# A nanobody on the face of a four-helix bundle

The surface covered by this nanobody belonged to a four-helix bundle protein from Bacteroidota. It joined a short stretch near the N terminus, carrying an aspartate among small and hydrophobic residues, to a later helix rich in lysine, arginine and methionine.

Target sequence: MFDFEKLDVYTVVKDQNNKVIRFLNSNQEIDALLKDYWKKSSLSSVLNLAGGTGRKNTEEKKDFLISARDNIFECASILQTIKDLEWVDEILYQELYEGYEKASKMLLGMYRSYNKREYERQPVPQEENFNL

Starting nanobody: QVQLQESGGGLVQAGGSLRLSCAAAGQDDFDYNLGWFRQAPGKEREFVGTMSVGLDETYYADSVKGRFIISRDNAKNTVYLQMNSLKPEDTAVYYCAAAAQTVKDPEEYDYWGQGTQVTVSS

In silico complex, binder last:
Amino acid sequence: MFDFEKLDVYTVVKDQNNKVIRFLNSNQEIDALLKDYWKKSSLSSVLNLAGGTGRKNTEEKKDFLISARDNIFECASILQTIKDLEWVDEILYQELYEGYEKASKMLLGMYRSYNKREYERQPVPQEENFNL
Amino acid sequence: QVQLQESGGGLVQAGGSLRLSCAAAGQDDFDYNLGWFRQAPGKEREFVGTMSVGLDETYYADSVKGRFIISRDNAKNTVYLQMNSLKPEDTAVYYCAAAAQTVKDPEEYDYWGQGTQVTVSS
């Protein structure tokens, strides 16, 4: 079992990506460049999240979470454009919007949790050992 | 930061029921998953169950599955543990805890309550 398979947020982000891929593959109205960009951003959110779980360094883990969340924001912004151009129905729009909002909040929660653990796990500074 | 306060512990006869509450305060721009742990004297803290807000699902330890039910009241920002068909081996201090993910490892939980004693007599 891979580490990312244990994460609720991985299920949420992966399922969101799957919904978007299915929608875009069946949609004939959306501009091809927007489809391509949306697919790339959506997949990148999944891959950054998964990749970060393989890092030992907590700072690197946090950087991957930031990148995953940045891609979620890009996807949400694209969805707004798709909505404004009337290329998505209201029911699917609300479903995808809620999925992005949920994913964003969960990624932020993970980021904050790593910050809290990093602070609590730091021992007395090592600088007292440097005088030799 | 998140403050957790348990209530509802007490003494109950075997086969009886108890409902524990965990009130959460100090939340901001994300939701924690609230979970339940228990610790009997001389034993390690053990996972009881948790509710995923992201997946809208509940998870239970095998030892309590079918007897314990976790629910949430969003208006009160409170999570409940309904404990039915209680057994003497359920006697422990019960803790509420908060984590960003739905996990069974207590080290993954960022905030903890003070605990509430549950005692199940024969």

All structures and changes in binding were computed predictions, and none was checked by measurement. Numbering runs sequentially along each chain and follows no antibody scheme.

In the starting model, the binder's CDR1 loop lay against target K105, G109 and R112, while CDR2 met D8, T11 and K102. CDR3 spanned both segments, from target L7 to R117. Each variant was made from the working design, the best one up to that point.

## 1. V53W

Binder V53, in CDR2, had no steady contact with the target. With V53W, predicted binding stayed about level, and the mutation was not kept. The tryptophan rested against target K102 and M106, but this added contact brought no evident advantage.

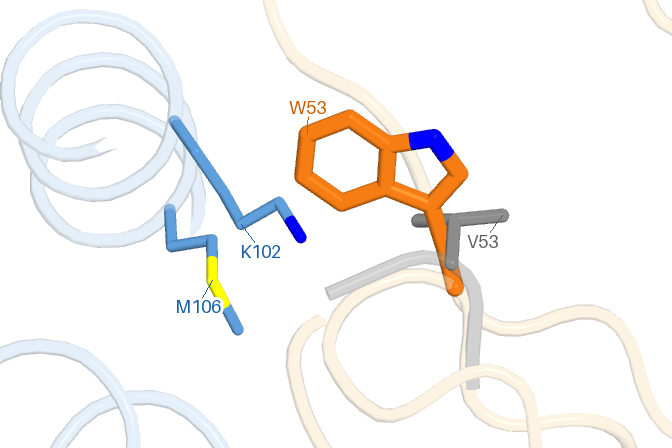
V53W beside target K102 and M106, with the old side chain gray, the new one orange and target residues blue. In every panel, a dashed line is a polar contact in that particular model; the description keeps to bonds found in a majority of the models.

## 2. L55F

Binder L55, in CDR2, packed against target D8 and T11. Once L55F was in the sequence, predicted affinity was lower. The complex could not be modelled reliably, so a poorer fit of the rigid ring was only a possible cause.

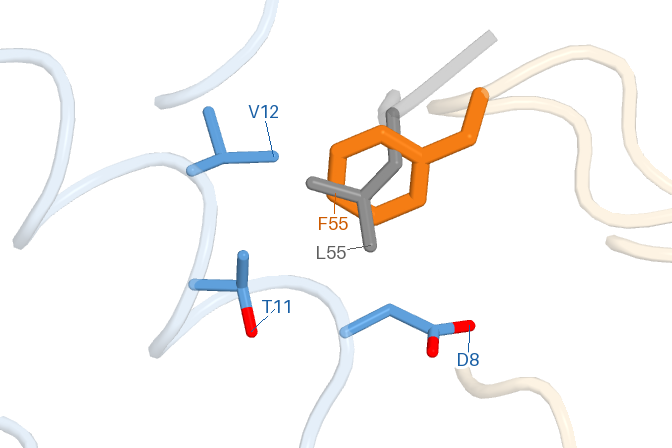
L55F with target D8, T11 and V12.

## 3. G54A, L55Y and Q101E

In CDR2, the G54 backbone hydrogen-bonded to target K102, and L55 touched D8 and T11. In CDR3, Q101 packed against target L7, V9 and M110 and bonded to the backbone of D8 and V9. The combined effect of G54A, L55Y and Q101E on predicted binding was roughly neutral, and none was retained.

A54 preserved the backbone bond, Y55 touched only T11, and E101 only L7. Target D8 lost its hydrogen bond with binder S52 and gained one with N33. Gains and losses among the mutations may have offset each other.

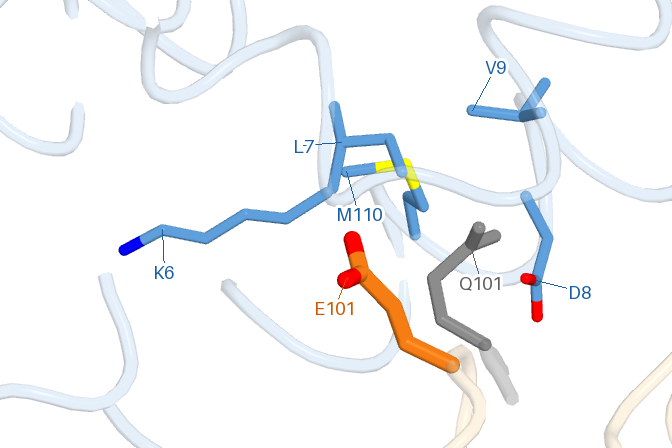
Q101E with target K6, L7, D8, V9 and M110.

## 4. F30T, S52Y and T102N

F30, in CDR1, lay against target K105, G109 and R112, while S52 in CDR2 and T102 in CDR3 hydrogen-bonded to D8. For F30T, S52Y and T102N together, the computed verdict on binding was unfavorable. No dependable pose emerged. Lost aromatic packing and disturbed bonding around D8 were both plausible, but no single mutation could be blamed.

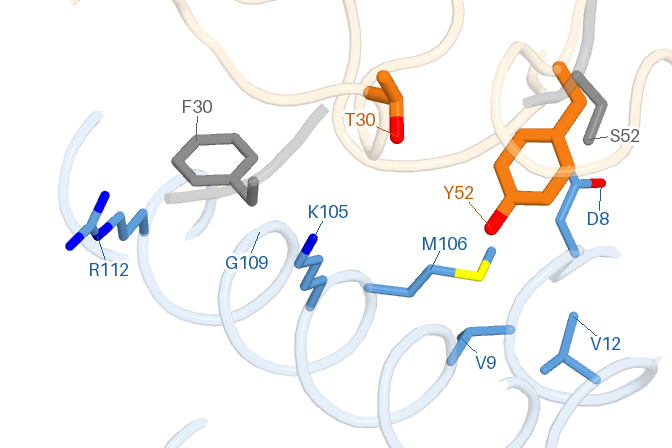
F30T and S52Y laid onto the earlier design's pose, with target residues including D8, K105, G109 and R112.

## 5. Q101P

Binder Q101 combined hydrophobic packing with hydrogen bonds to the target backbone at D8 and V9. Carrying Q101P, the binder was expected to bind less strongly. Its placement was uncertain, but proline cannot donate hydrogen bonds and restricts the backbone, and either property could have unsettled CDR3.

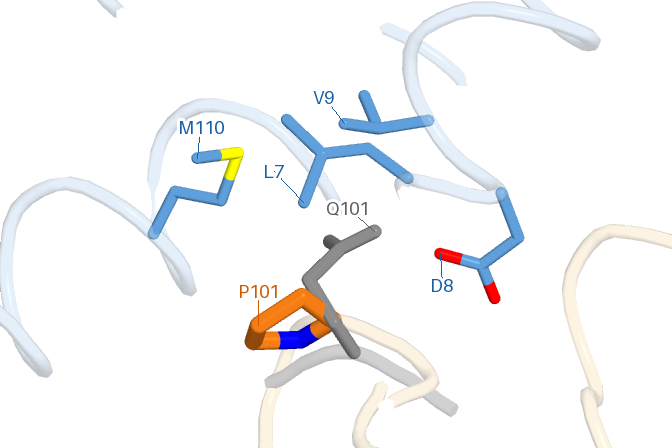
Q101P with target L7, D8, V9 and M110.

## 6. L55M

L55M replaced the branched binder leucine beside target D8 and T11 with a flexible, unbranched chain. Predicted binding went down, and the new contacts could not be assigned. Together with L55F, this suggested that hydrophobicity alone was insufficient here.

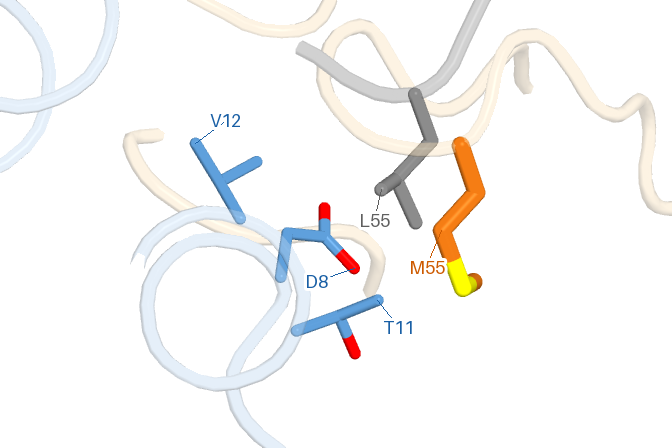
L55M with target D8, T11 and V12.

## 7. F30Y

F30Y added a hydroxyl to the CDR1 ring that covered target K105, G109 and R112. Once it was in place, predicted affinity was higher, and this variant became the working design.

The tyrosine kept those contacts and also reached target L108. A glycine such as G109 leaves room on a helix face for a flat ring, and the longer side chain probably covered this patch more fully.

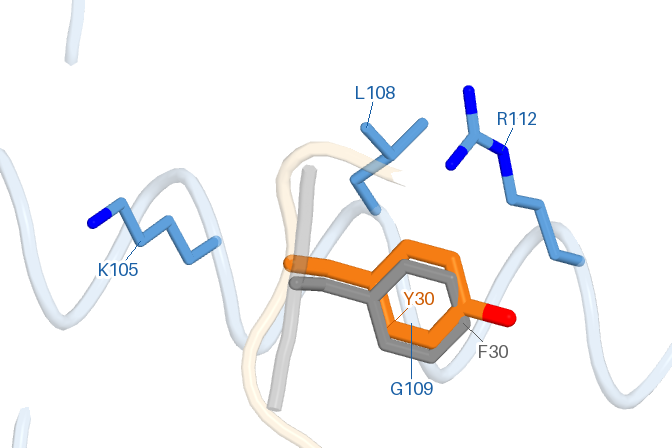
F30Y with target K105, L108, G109 and R112.

## 8. L34P

Binder L34, in CDR1, made no lasting contact with the target. The effect of L34P on computed binding was about neutral, and leucine stayed. Proline made no such contact either, consistent with a position outside the interface.

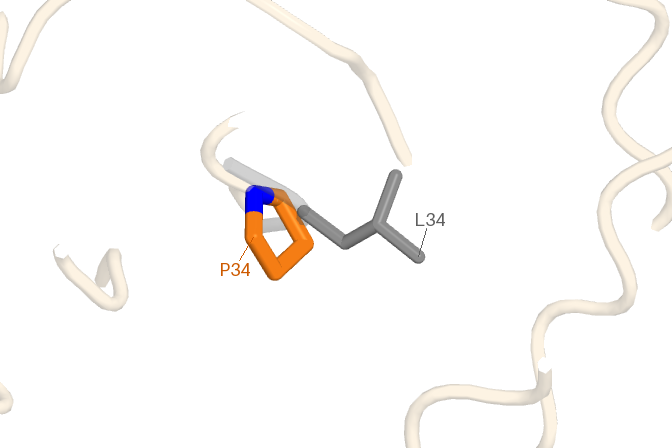
L34P, with no target residue near enough to draw.

## 9. T102Y

Binder T102 hydrogen-bonded to target D8. For T102Y, the predicted binding verdict was strongly unfavorable. No reliable arrangement was found. Although tyrosine also has a hydroxyl, it holds it much farther from the backbone, and probably could not serve the same carboxylate without crowding.

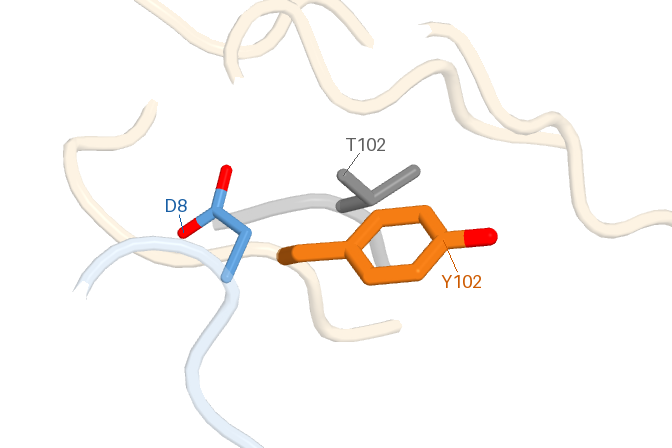
T102Y with target D8.

## 10. G54L

Binder G54 engaged target K102 through its backbone. With G54L, the nanobody was expected to bind far less strongly, and its position on the target was unresolved. Alanine had been tolerated alongside other mutations in variant 3, so leucine's bulk was a likelier cause than a strict need for glycine.

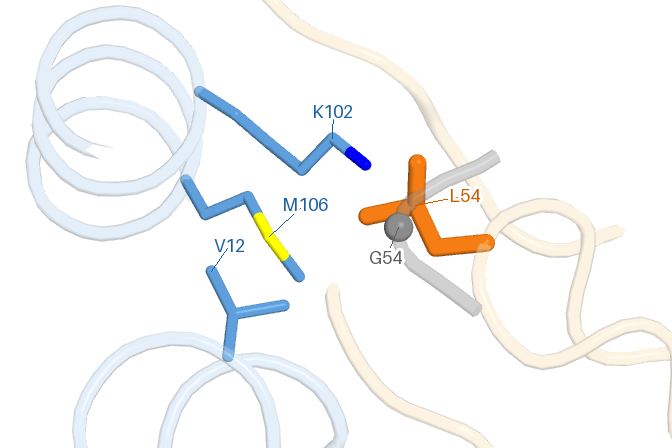
G54L with target V12, K102 and M106.

## 11. Q101L

In the working design, Q101 touched target L7 and M110 and bonded to the D8 backbone. With Q101L, predicted binding fell sharply. The model offered no trustworthy contacts, but leucine lacks a polar tip and may have left target backbone groups buried without a partner.

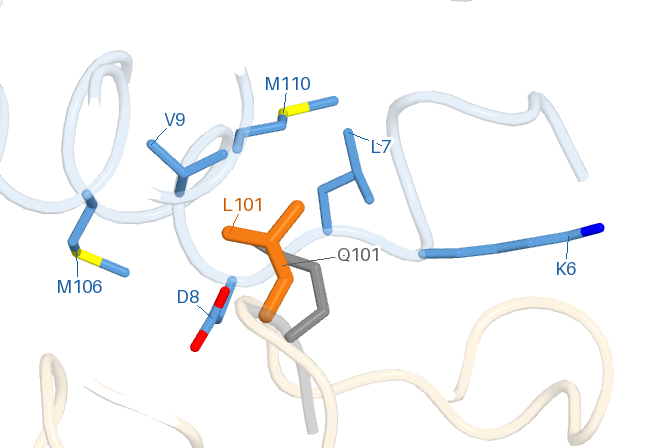
Q101L with target K6, L7, D8, V9, M106 and M110.

## 12. D29E

Binder D29, in CDR1, formed a salt bridge with target R112. Once D29E was introduced, predicted affinity was lower. The bound geometry remained uncertain. Because the charge was unchanged, the extra length or an altered loop shape may have been responsible.

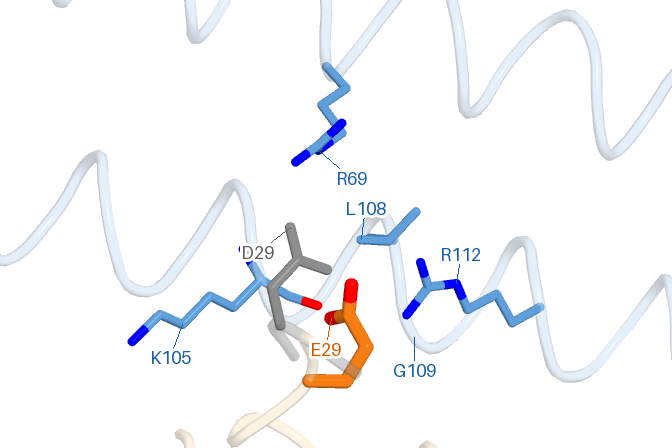
D29E laid onto the earlier design's pose, with target R69, K105, L108, G109 and R112.

## 13. Q101N

Q101N shortened the binder side chain that met target L7, M110 and the D8 backbone. Its effect on predicted binding was essentially neutral, and glutamine was retained.

The pose shifted, with asparagine touching L7 and hydrogen-bonding to the backbone of target K6 and D8. Set beside the proline and leucine variants, and the glutamate tolerated in variant 3, this suggested that polarity mattered more than exact length.

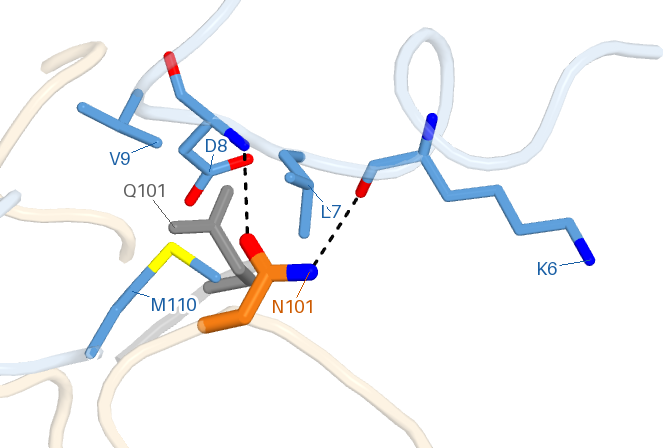
Q101N with target K6, L7, D8, V9 and M110.

## 14. V53W

V53W was now made in the design carrying Y30, where binder V53 only grazed target K102. The computed verdict on binding was favorable, and the mutation joined the working design.

The tryptophan had no steady target contact, so the contacts did not explain the gain. Its neutral result in variant 1 suggested that its value depended on the rest of the binder.

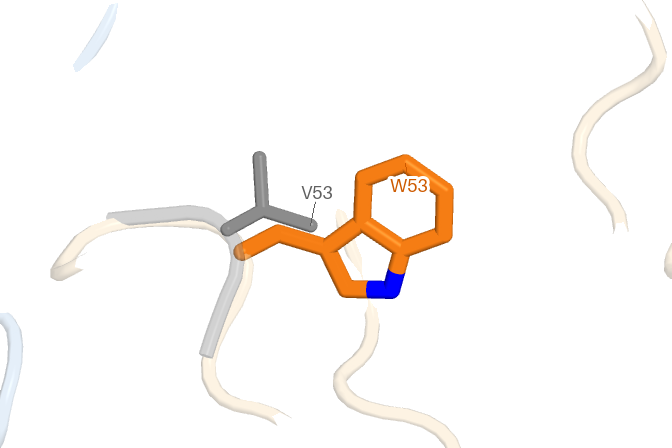
V53W, with no target residue near enough to draw.

## 15. D31E, E57K and V103S

Binder D31, in CDR1, lightly brushed target K105, while E57 in CDR2 and V103 in CDR3 had no stable target partners. With D31E, E57K and V103S, the binder was predicted to bind more strongly, and all three were carried forward.

E31 lay along target K105 and L108 and formed a salt bridge with R112, whereas K57 and S103 made no steady contact. Elsewhere, binder A100 gained packing against G109, and Q101 gained hydrogen bonds to D8 and the K6 backbone but left M110. Target D8 lost its bonds with binder N33 and the T102 backbone. Glutamate's longer reach toward the basic helix was a plausible contributor, although no variant isolated it.

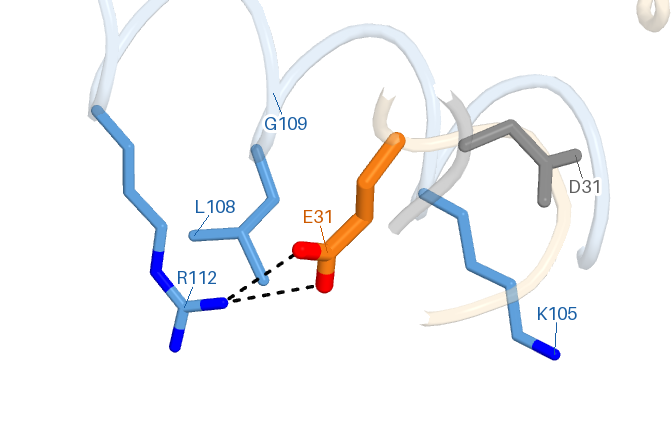
D31E with target K105, L108, G109 and R112.

## 16. D28T

Binder D28, in CDR1, had initially paired with target R112 but by now only skimmed K105. With D28T, predicted binding stayed about the same, and the working design was unchanged. Threonine made no steady contact, suggesting that this position contributed little at this stage.

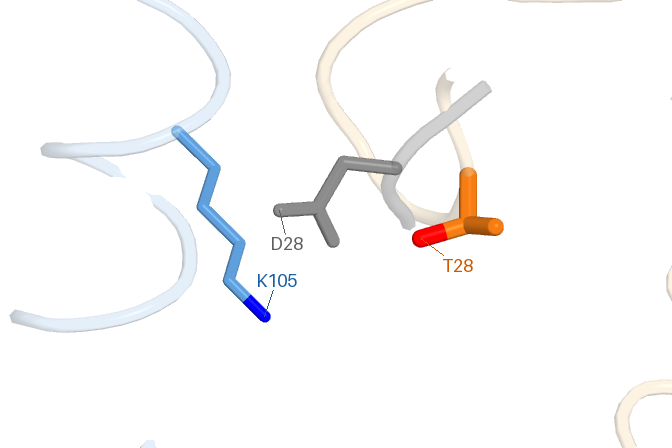
D28T with target K105.

## 17. D110Y

Binder D110, in CDR3, hydrogen-bonded to target S113, leaned on K116 and formed a salt bridge with R117. Once D110Y was in the sequence, predicted affinity was much lower.

Tyrosine packed against S113 and K116 but made neither polar interaction, and binder E108 lost its backbone hydrogen bond to R117. Packing apparently could not replace a carboxylate at this basic patch.

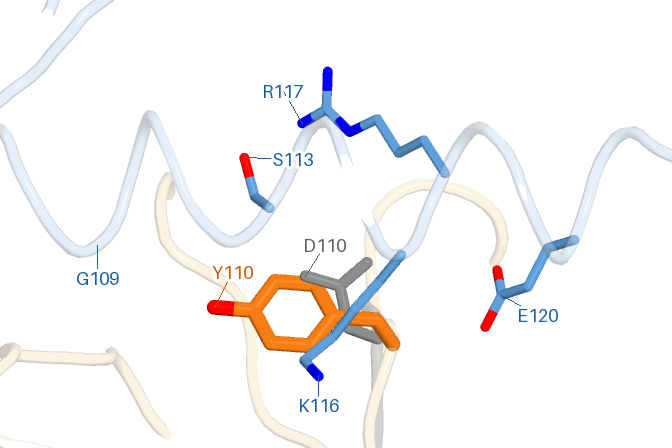
D110Y with target G109, S113, K116, R117 and E120.

## What the target favored

The best design overall was variant 15, carrying F30Y, D31E, V53W, E57K and V103S. Its predicted binding was far better than that of the starting nanobody, and its interface was modelled with confidence.

Final sequence: QVQLQESGGGLVQAGGSLRLSCAAAGQDDYEYNLGWFRQAPGKEREFVGTMSWGLDKTYYADSVKGRFIISRDNAKNTVYLQMNSLKPEDTAVYYCAAAAQTSKDPEEYDYWGQGTQVTVSS

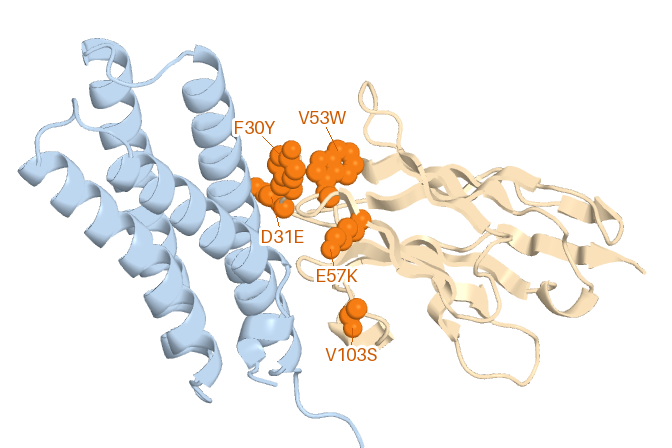
The final complex, with the target pale blue, the binder pale orange and side chains that differ from the start as orange spheres.

Along the target's basic helix, the predictions favored acidic side chains flanking close packing. Binder E31 paired with R112, and E108 and D110 with R117. Tyrosine was preferred to phenylalanine at binder position 30 and finally rested on target K102 and K105. The small binder A100 covered G109 and M110, and Y111 lay against K116.

Around target D8, the models favored hydrogen-bonding side chains: small hydroxyl residues at binder positions 52 and 102, and an amide at 101. CDR2 fared best with a very small residue at 54, leucine at 55 and, with Y30 present, tryptophan at 53.

The predictions argued most strongly against bulk at binder positions 54 and 102, leucine at 101, and trading the D110 carboxylate for a ring. They also disfavored proline at 101 and the seemingly conservative D29E, L55F and L55M.